User: Which surface of Csm2, a CRISPR system Cms protein from Desulfurella, does this minibinder cover?

Target: MNERENSYEKDNSEQKNPSHNITPKDYFKPNSDIVKDDLFSVTANKITESFSKEGKIKGIRIIRKFYDEVLRLRLKLDSANDKEKKFVEILPYLKMLIPKVVYFKNRKNVNVDESFESFIKMNIENITKVKEFEVFCDLFEAVLAYTKKYKEQ

Starting binder: EEEEIEELEELLRELEPLYDFLLAVLIRLRELLREFPDADDPEQREARRELVRARQVVFDIKSFVDDLIDAVEDEIEERERRRRRRRR

Predicted structure:
Amino acid sequence: MNERENSYEKDNSEQKNPSHNITPKDYFKPNSDIVKDDLFSVTANKITESFSKEGKIKGIRIIRKFYDEVLRLRLKLDSANDKEKKFVEILPYLKMLIPKVVYFKNRKNVNVDESFESFIKMNIENITKVKEFEVFCDLFEAVLAYTKKYKEQ
Amino acid sequence: EEEEIEELEELLRELEPLYDFLLAVLIRLRELLREFPDADDPEQREARRELVRARQVVFDIKSFVDDLIDAVEDEIEERERRRRRRRR
């Protein structure tokens, strides 16, 4: 027996980016599937603020397009009889958003900020469970709602 | 003429609230769908199928509205570019 159950404990010691660089591990209260109280309010607001400069966000319409794709996948999951099987089927297409955000970050004209690229990458690369995907959808919904506080760049 | 660009901008201002409304409808339908979790009750199964169908229809309409917003924005940009070239 050479494994230690404490080798994957990563609660407070992994709070290196609590404001706008979070991963699915950061969605939940320690040792539970209960979502943190302020995830959709304080955290979502800080994530959205990180996309902005001087009260403006680059590419709000592009951000909406990404959210629409996430929402489309969520609709497929919600309609399925077996959510676990459906999640396995949709996960590759969720991960296709990673190369898409790289493209839109590096596009010469209408583009997105690197903070939005980080938001997409950090969350989607690390989603491995149905619950994590469901919470990500809700988080992104809150983030999109907070973009209403900003003008399009 | 410039009035055509202003008409397109007015249309854009009307389409954005429509997008927002359709998104709000999708959110409410998701919440309502949670009230019909399963399947052994024929009436709940039928209600669930209706809600799934409604969500898909509303999503498709929202997607169409968002595509229309893109098209209007592209048309405004094209007309502004051509107006600048005509000013010689």

Model: Its two helices lie mainly along a helical stretch of the target. One end is rich in charge, with Arg61, Arg64, Lys65 and Asp68, while farther along Leu71 and Leu75 offer a hydrophobic patch. All structures and outcomes here are computed predictions, and experiments might show something different.

User: What happens with R48P and E73K together in the binder's second helix?

Model: The variant ranks worse than the start. Binder Arg48 hydrogen-bonds to the backbone of target Asp78, whereas proline makes no lasting contact and may strain the helix. Binder Lys73 still rests against target Arg61, but its salt bridge is to target Glu152 instead. Arg61 pairs with binder Asp74 and loses binder Ile69. Neither change can be blamed alone.

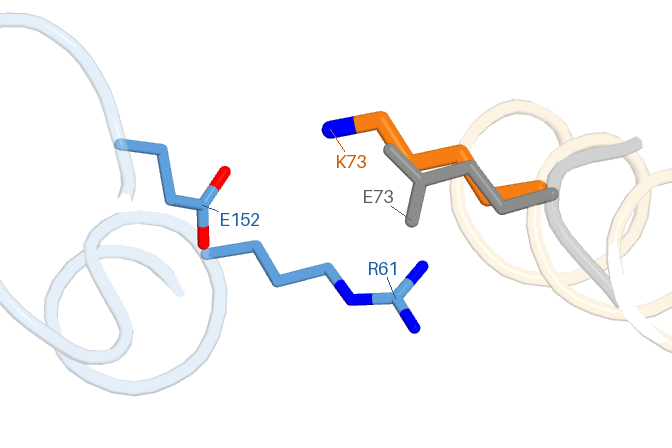
E73K near target Arg61 and Glu152, with the old side chain gray, the new one orange and target residues blue. Only one of the repeated predictions is pictured each time, with dashes for its possible hydrogen bonds; only those that persist from model to model count as bonds in the text.

User: And K62M, in the same helix?

Model: Predicted affinity holds about level, so the start remains the current lead. Binder Lys62 forms a salt bridge with target Asp68, while methionine only grazes Asp68 and Leu71. The bridge seems dispensable in this design.

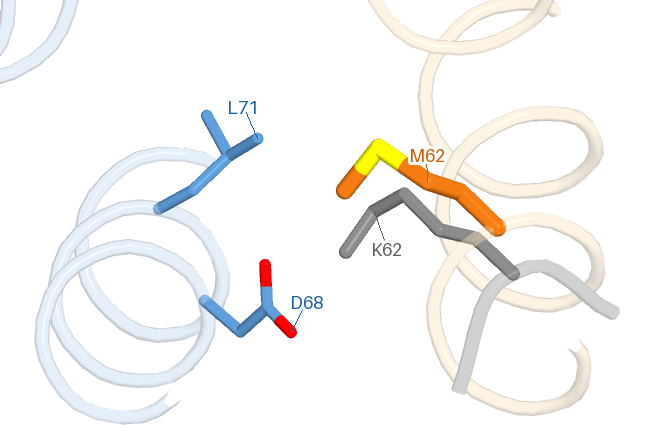
K62M beside target Asp68 and Leu71.

User: What does Y19K do in the first helix?

Model: Predicted affinity falls sharply. Binder Tyr19 lies against target Arg64 and hydrogen-bonds to Asp68. With lysine, the binder cannot be placed reliably. Losing the ring and adding positive charge near an arginine may both contribute.

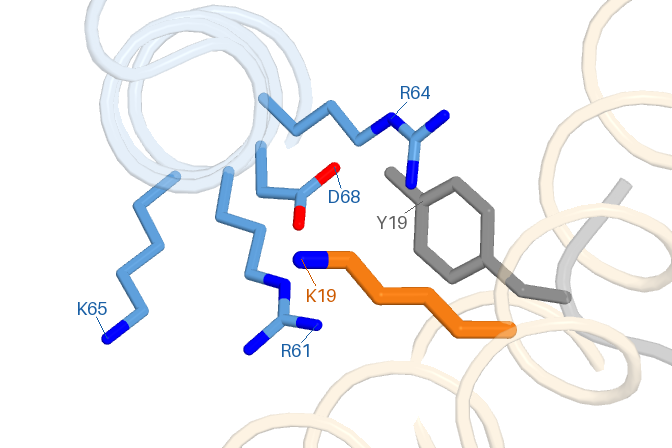
Y19K with target Arg61, Arg64, Lys65 and Asp68.

User: How about F59M in the second helix?

Model: It is a poorer predicted binder. Binder Phe59 covers target Leu71, Arg72 and Leu75. Methionine reaches these and Asp68, and binder Asp60 and Ser63 gain polar contacts with target Arg72. Despite those additions, a broad, rigid ring probably suits the patch better than a flexible chain.

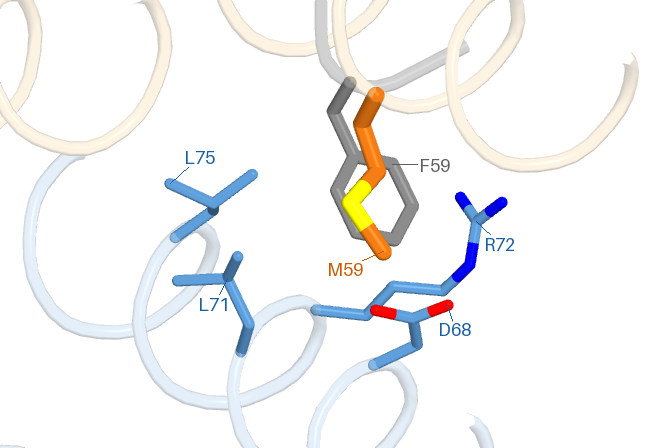
F59M against target Asp68, Leu71, Arg72 and Leu75.

User: What about D70F, farther along that helix?

Model: This variant is predicted to bind worse. Binder Asp70 makes salt bridges with target Arg61 and Lys65. Phenylalanine leans on both, but packing apparently does not replace the charge pairing.

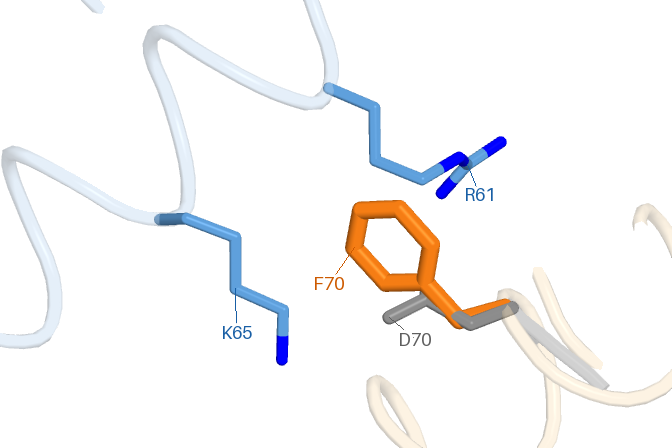
D70F beside target Arg61 and Lys65.

User: And D66S with D70W?

Model: The pair ranks worse. Binder Asp66 bridges to target Arg61, Arg64 and Lys65, whereas serine hydrogen-bonds to target Asp68. Binder Trp70 trades the aspartate's salt bridges for packing against target Ile62, Lys65 and Phe104. The binder shifts, and its Ile69 leaves target Arg61. Lost negative charge is a plausible cause, though the two effects are not separated.

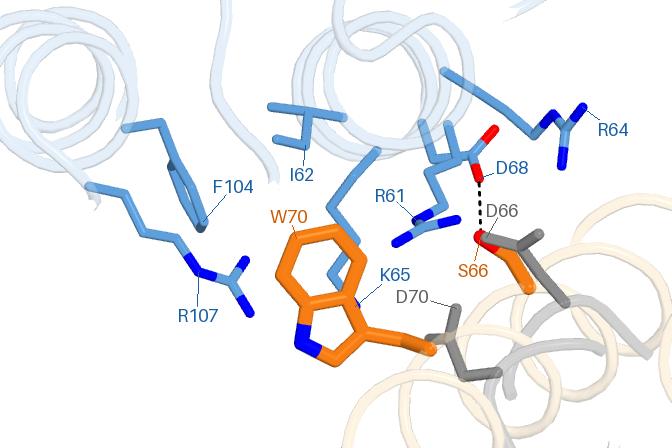
D66S and D70W among target residues including Arg61, Lys65, Asp68 and Phe104.

User: What does reversing a charge with K62E do?

Model: The ranking is essentially unchanged. The salt bridge to target Asp68 gives way to two neighboring negative charges. The contacts do not explain why that is tolerated.

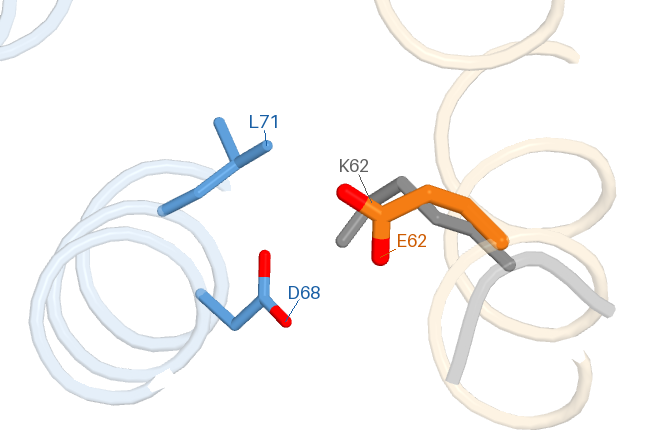
K62E near target Asp68 and Leu71.

User: How does Y19T fare?

Model: Predicted affinity falls. Threonine keeps neither of the tyrosine's contacts, presumably because it is too short. Salt bridges from binder Glu16 to target Arg64 and binder Asp66 to target Lys65 also disappear, suggesting that the ring steadies its surroundings.

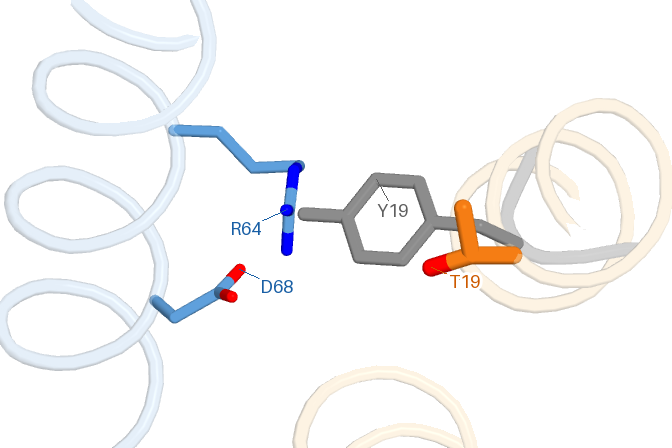
Y19T with target Arg64 and Asp68.

User: What about D38N with E73I?

Model: This is a better predicted binder, and it becomes the current lead. Binder position 38, in a loop, has no stable target contact before or after. Binder Ile73 gives up the salt bridge to target Arg61 but stays against it, perhaps suiting the arginine's hydrocarbon stem. Both changes also remove negative charge, and neither can take sole credit.

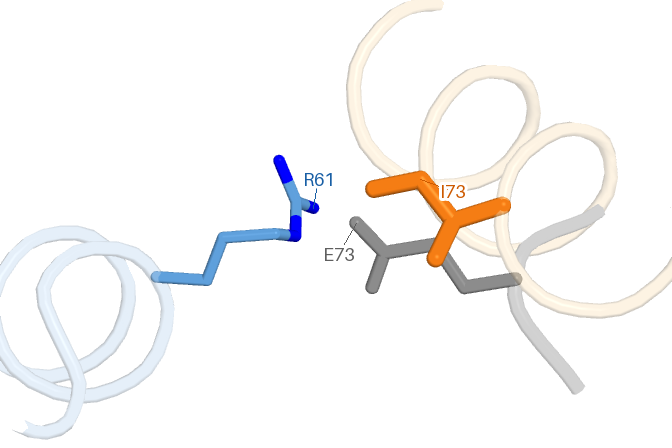
E73I against target Arg61.

User: And L23H in the first helix?

Model: Predicted affinity rises, so the change is carried forward. Binder Leu23 sits against target Tyr67, while histidine only brushes Tyr67, Asp68 and Leu71. Binder Leu26 and Arg30 now meet target Leu75, and Arg30 bridges to target Asp78 in place of binder Arg55. Binder Asp20 and Ile27 lose target Lys148 and Glu141, respectively. The gain may come from this rearrangement more than from histidine's own contacts.

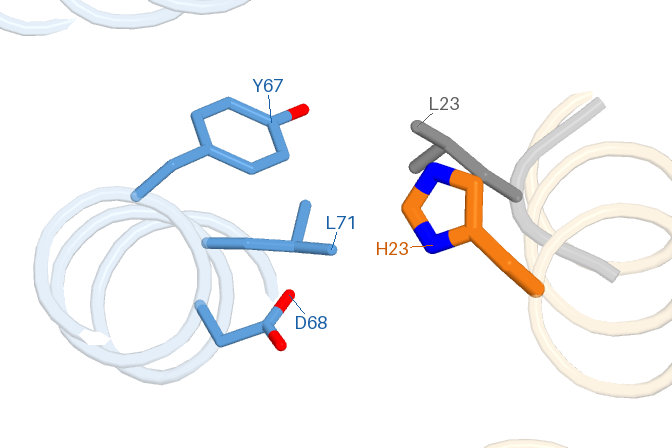
L23H near target Tyr67, Asp68 and Leu71.

User: What does L26I do, a turn away?

Model: It ranks better and joins the current lead. Binder Leu26 rests on target Leu75, which isoleucine scarcely reaches, so the contacts leave the improvement unexplained.

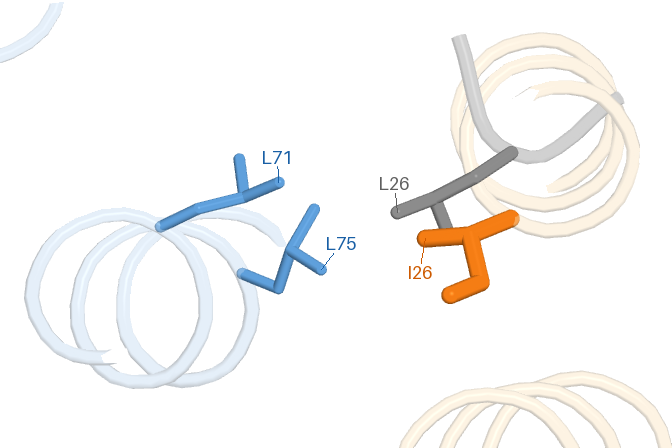
L26I beside target Leu71 and Leu75.

User: What happens with K62E on this design?

Model: Here it is predicted to bind far worse. Glutamate again replaces the bridge to target Asp68 with like charges. This time binder Arg30 also leaves target Leu75 and Asp78 for Asp138 and Glu141, and binder Glu16 loses a bridge to target Arg61. The rearranged interface may be less able to absorb the repulsion, so tolerance in one design need not transfer to another.

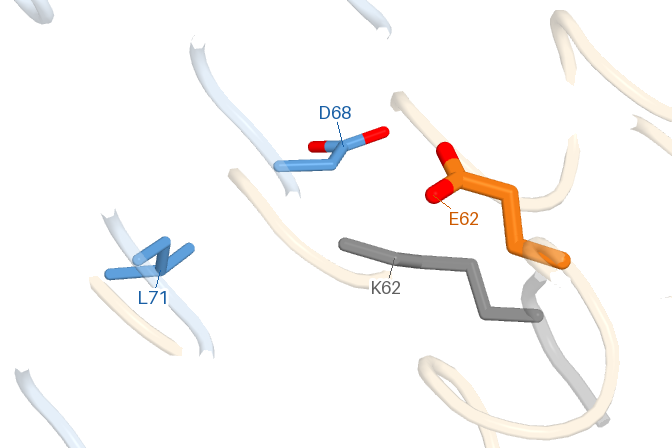
K62E with target Asp68 and Leu71.

User: How about I69L in the second helix?

Model: Predicted affinity hardly moves, and the current lead keeps Ile69. Both side chains lie against target Arg61, apparently doing the same hydrophobic job.

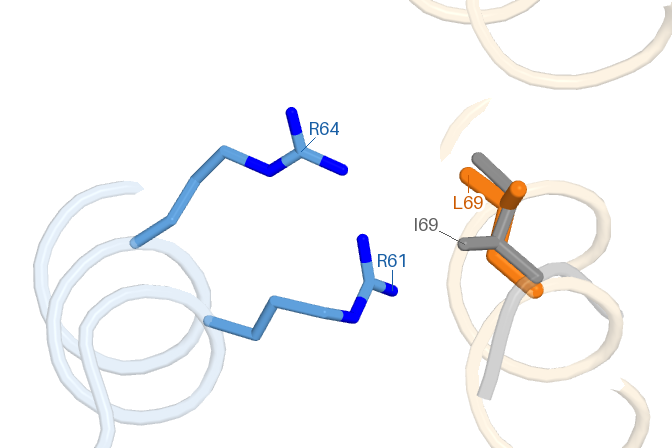
I69L near target Arg61 and Arg64.

User: And R55K with F59K, also in that helix?

Model: The variant ranks far worse. Binder Arg55 contacts target Leu75 and hydrogen-bonds to its backbone and to Ser79, while binder Phe59 covers target Asp68, Leu71, Arg72 and Leu75. With the lysines, no dependable placement emerges. Charge on the leucine patch is a likely problem, but either change could contribute.

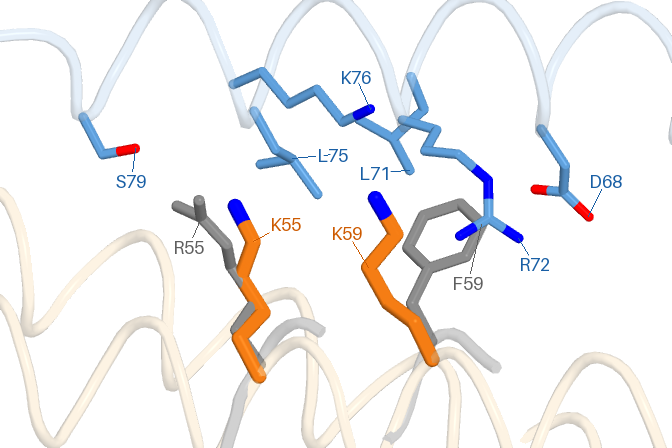
R55K and F59K laid onto the earlier design's pose, with target Asp68, Leu71, Arg72, Leu75, Lys76 and Ser79.

User: What does R48K do?

Model: It ranks about the same and is not kept. In the current lead, Arg48 rests against target Ser79 and hydrogen-bonds to its backbone. Lysine only skims target Ser79 and Asn81, suggesting that this edge contact contributes little.

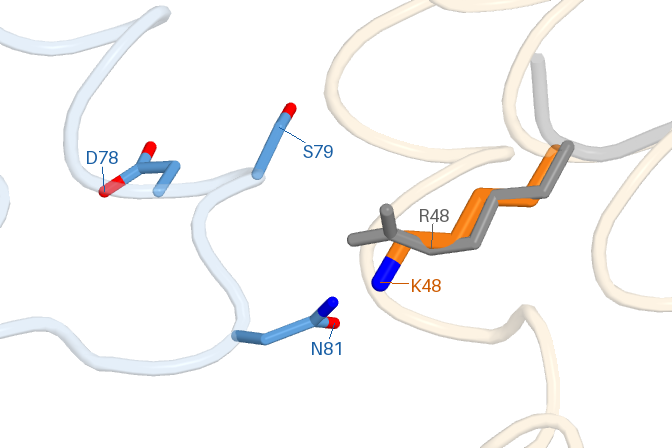
R48K near target Asp78, Ser79 and Asn81.

User: Which design is best overall?

Model: The one carrying L23H, L26I, D38N and E73I. It ranks far better than the start, and its interface is predicted with confidence.

Final binder: EEEEIEELEELLRELEPLYDFLHAVIIRLRELLREFPNADDPEQREARRELVRARQVVFDIKSFVDDLIDAVIDEIEERERRRRRRRR

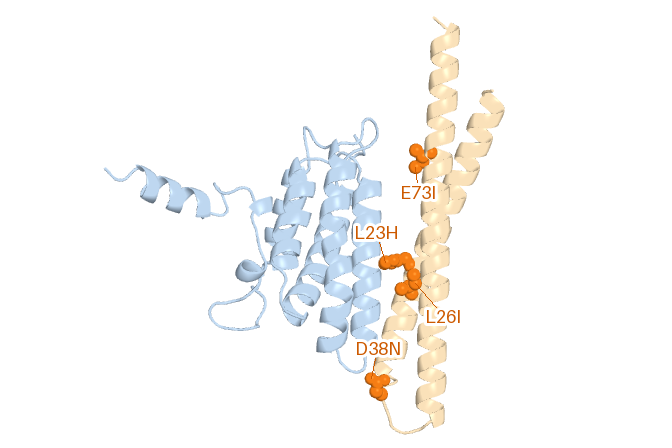
The final complex, with the target pale blue, the binder pale orange and side chains that differ from the start as orange spheres.

User: What does this target want from a binder?

Model: The predictions favor aromatic anchors: binder Tyr19 at target Arg64 and Asp68, and binder Phe59 over the leucine patch. They favor acidic side chains facing target Arg61 and Lys65, at binder position 70 and probably 66. Hydrophobic side chains at binder positions 69 and 73 sit well along target Arg61. In the binder's first helix, His23 and Ile26 are preferred despite light contact, with Arg30 reaching target Leu75 and Asp78.

They argue against replacing either anchor with a small or flexible side chain, and against putting an aromatic at position 70. In the final interface, they favor keeping binder Lys62 opposite target Asp68 and avoiding a negative charge there.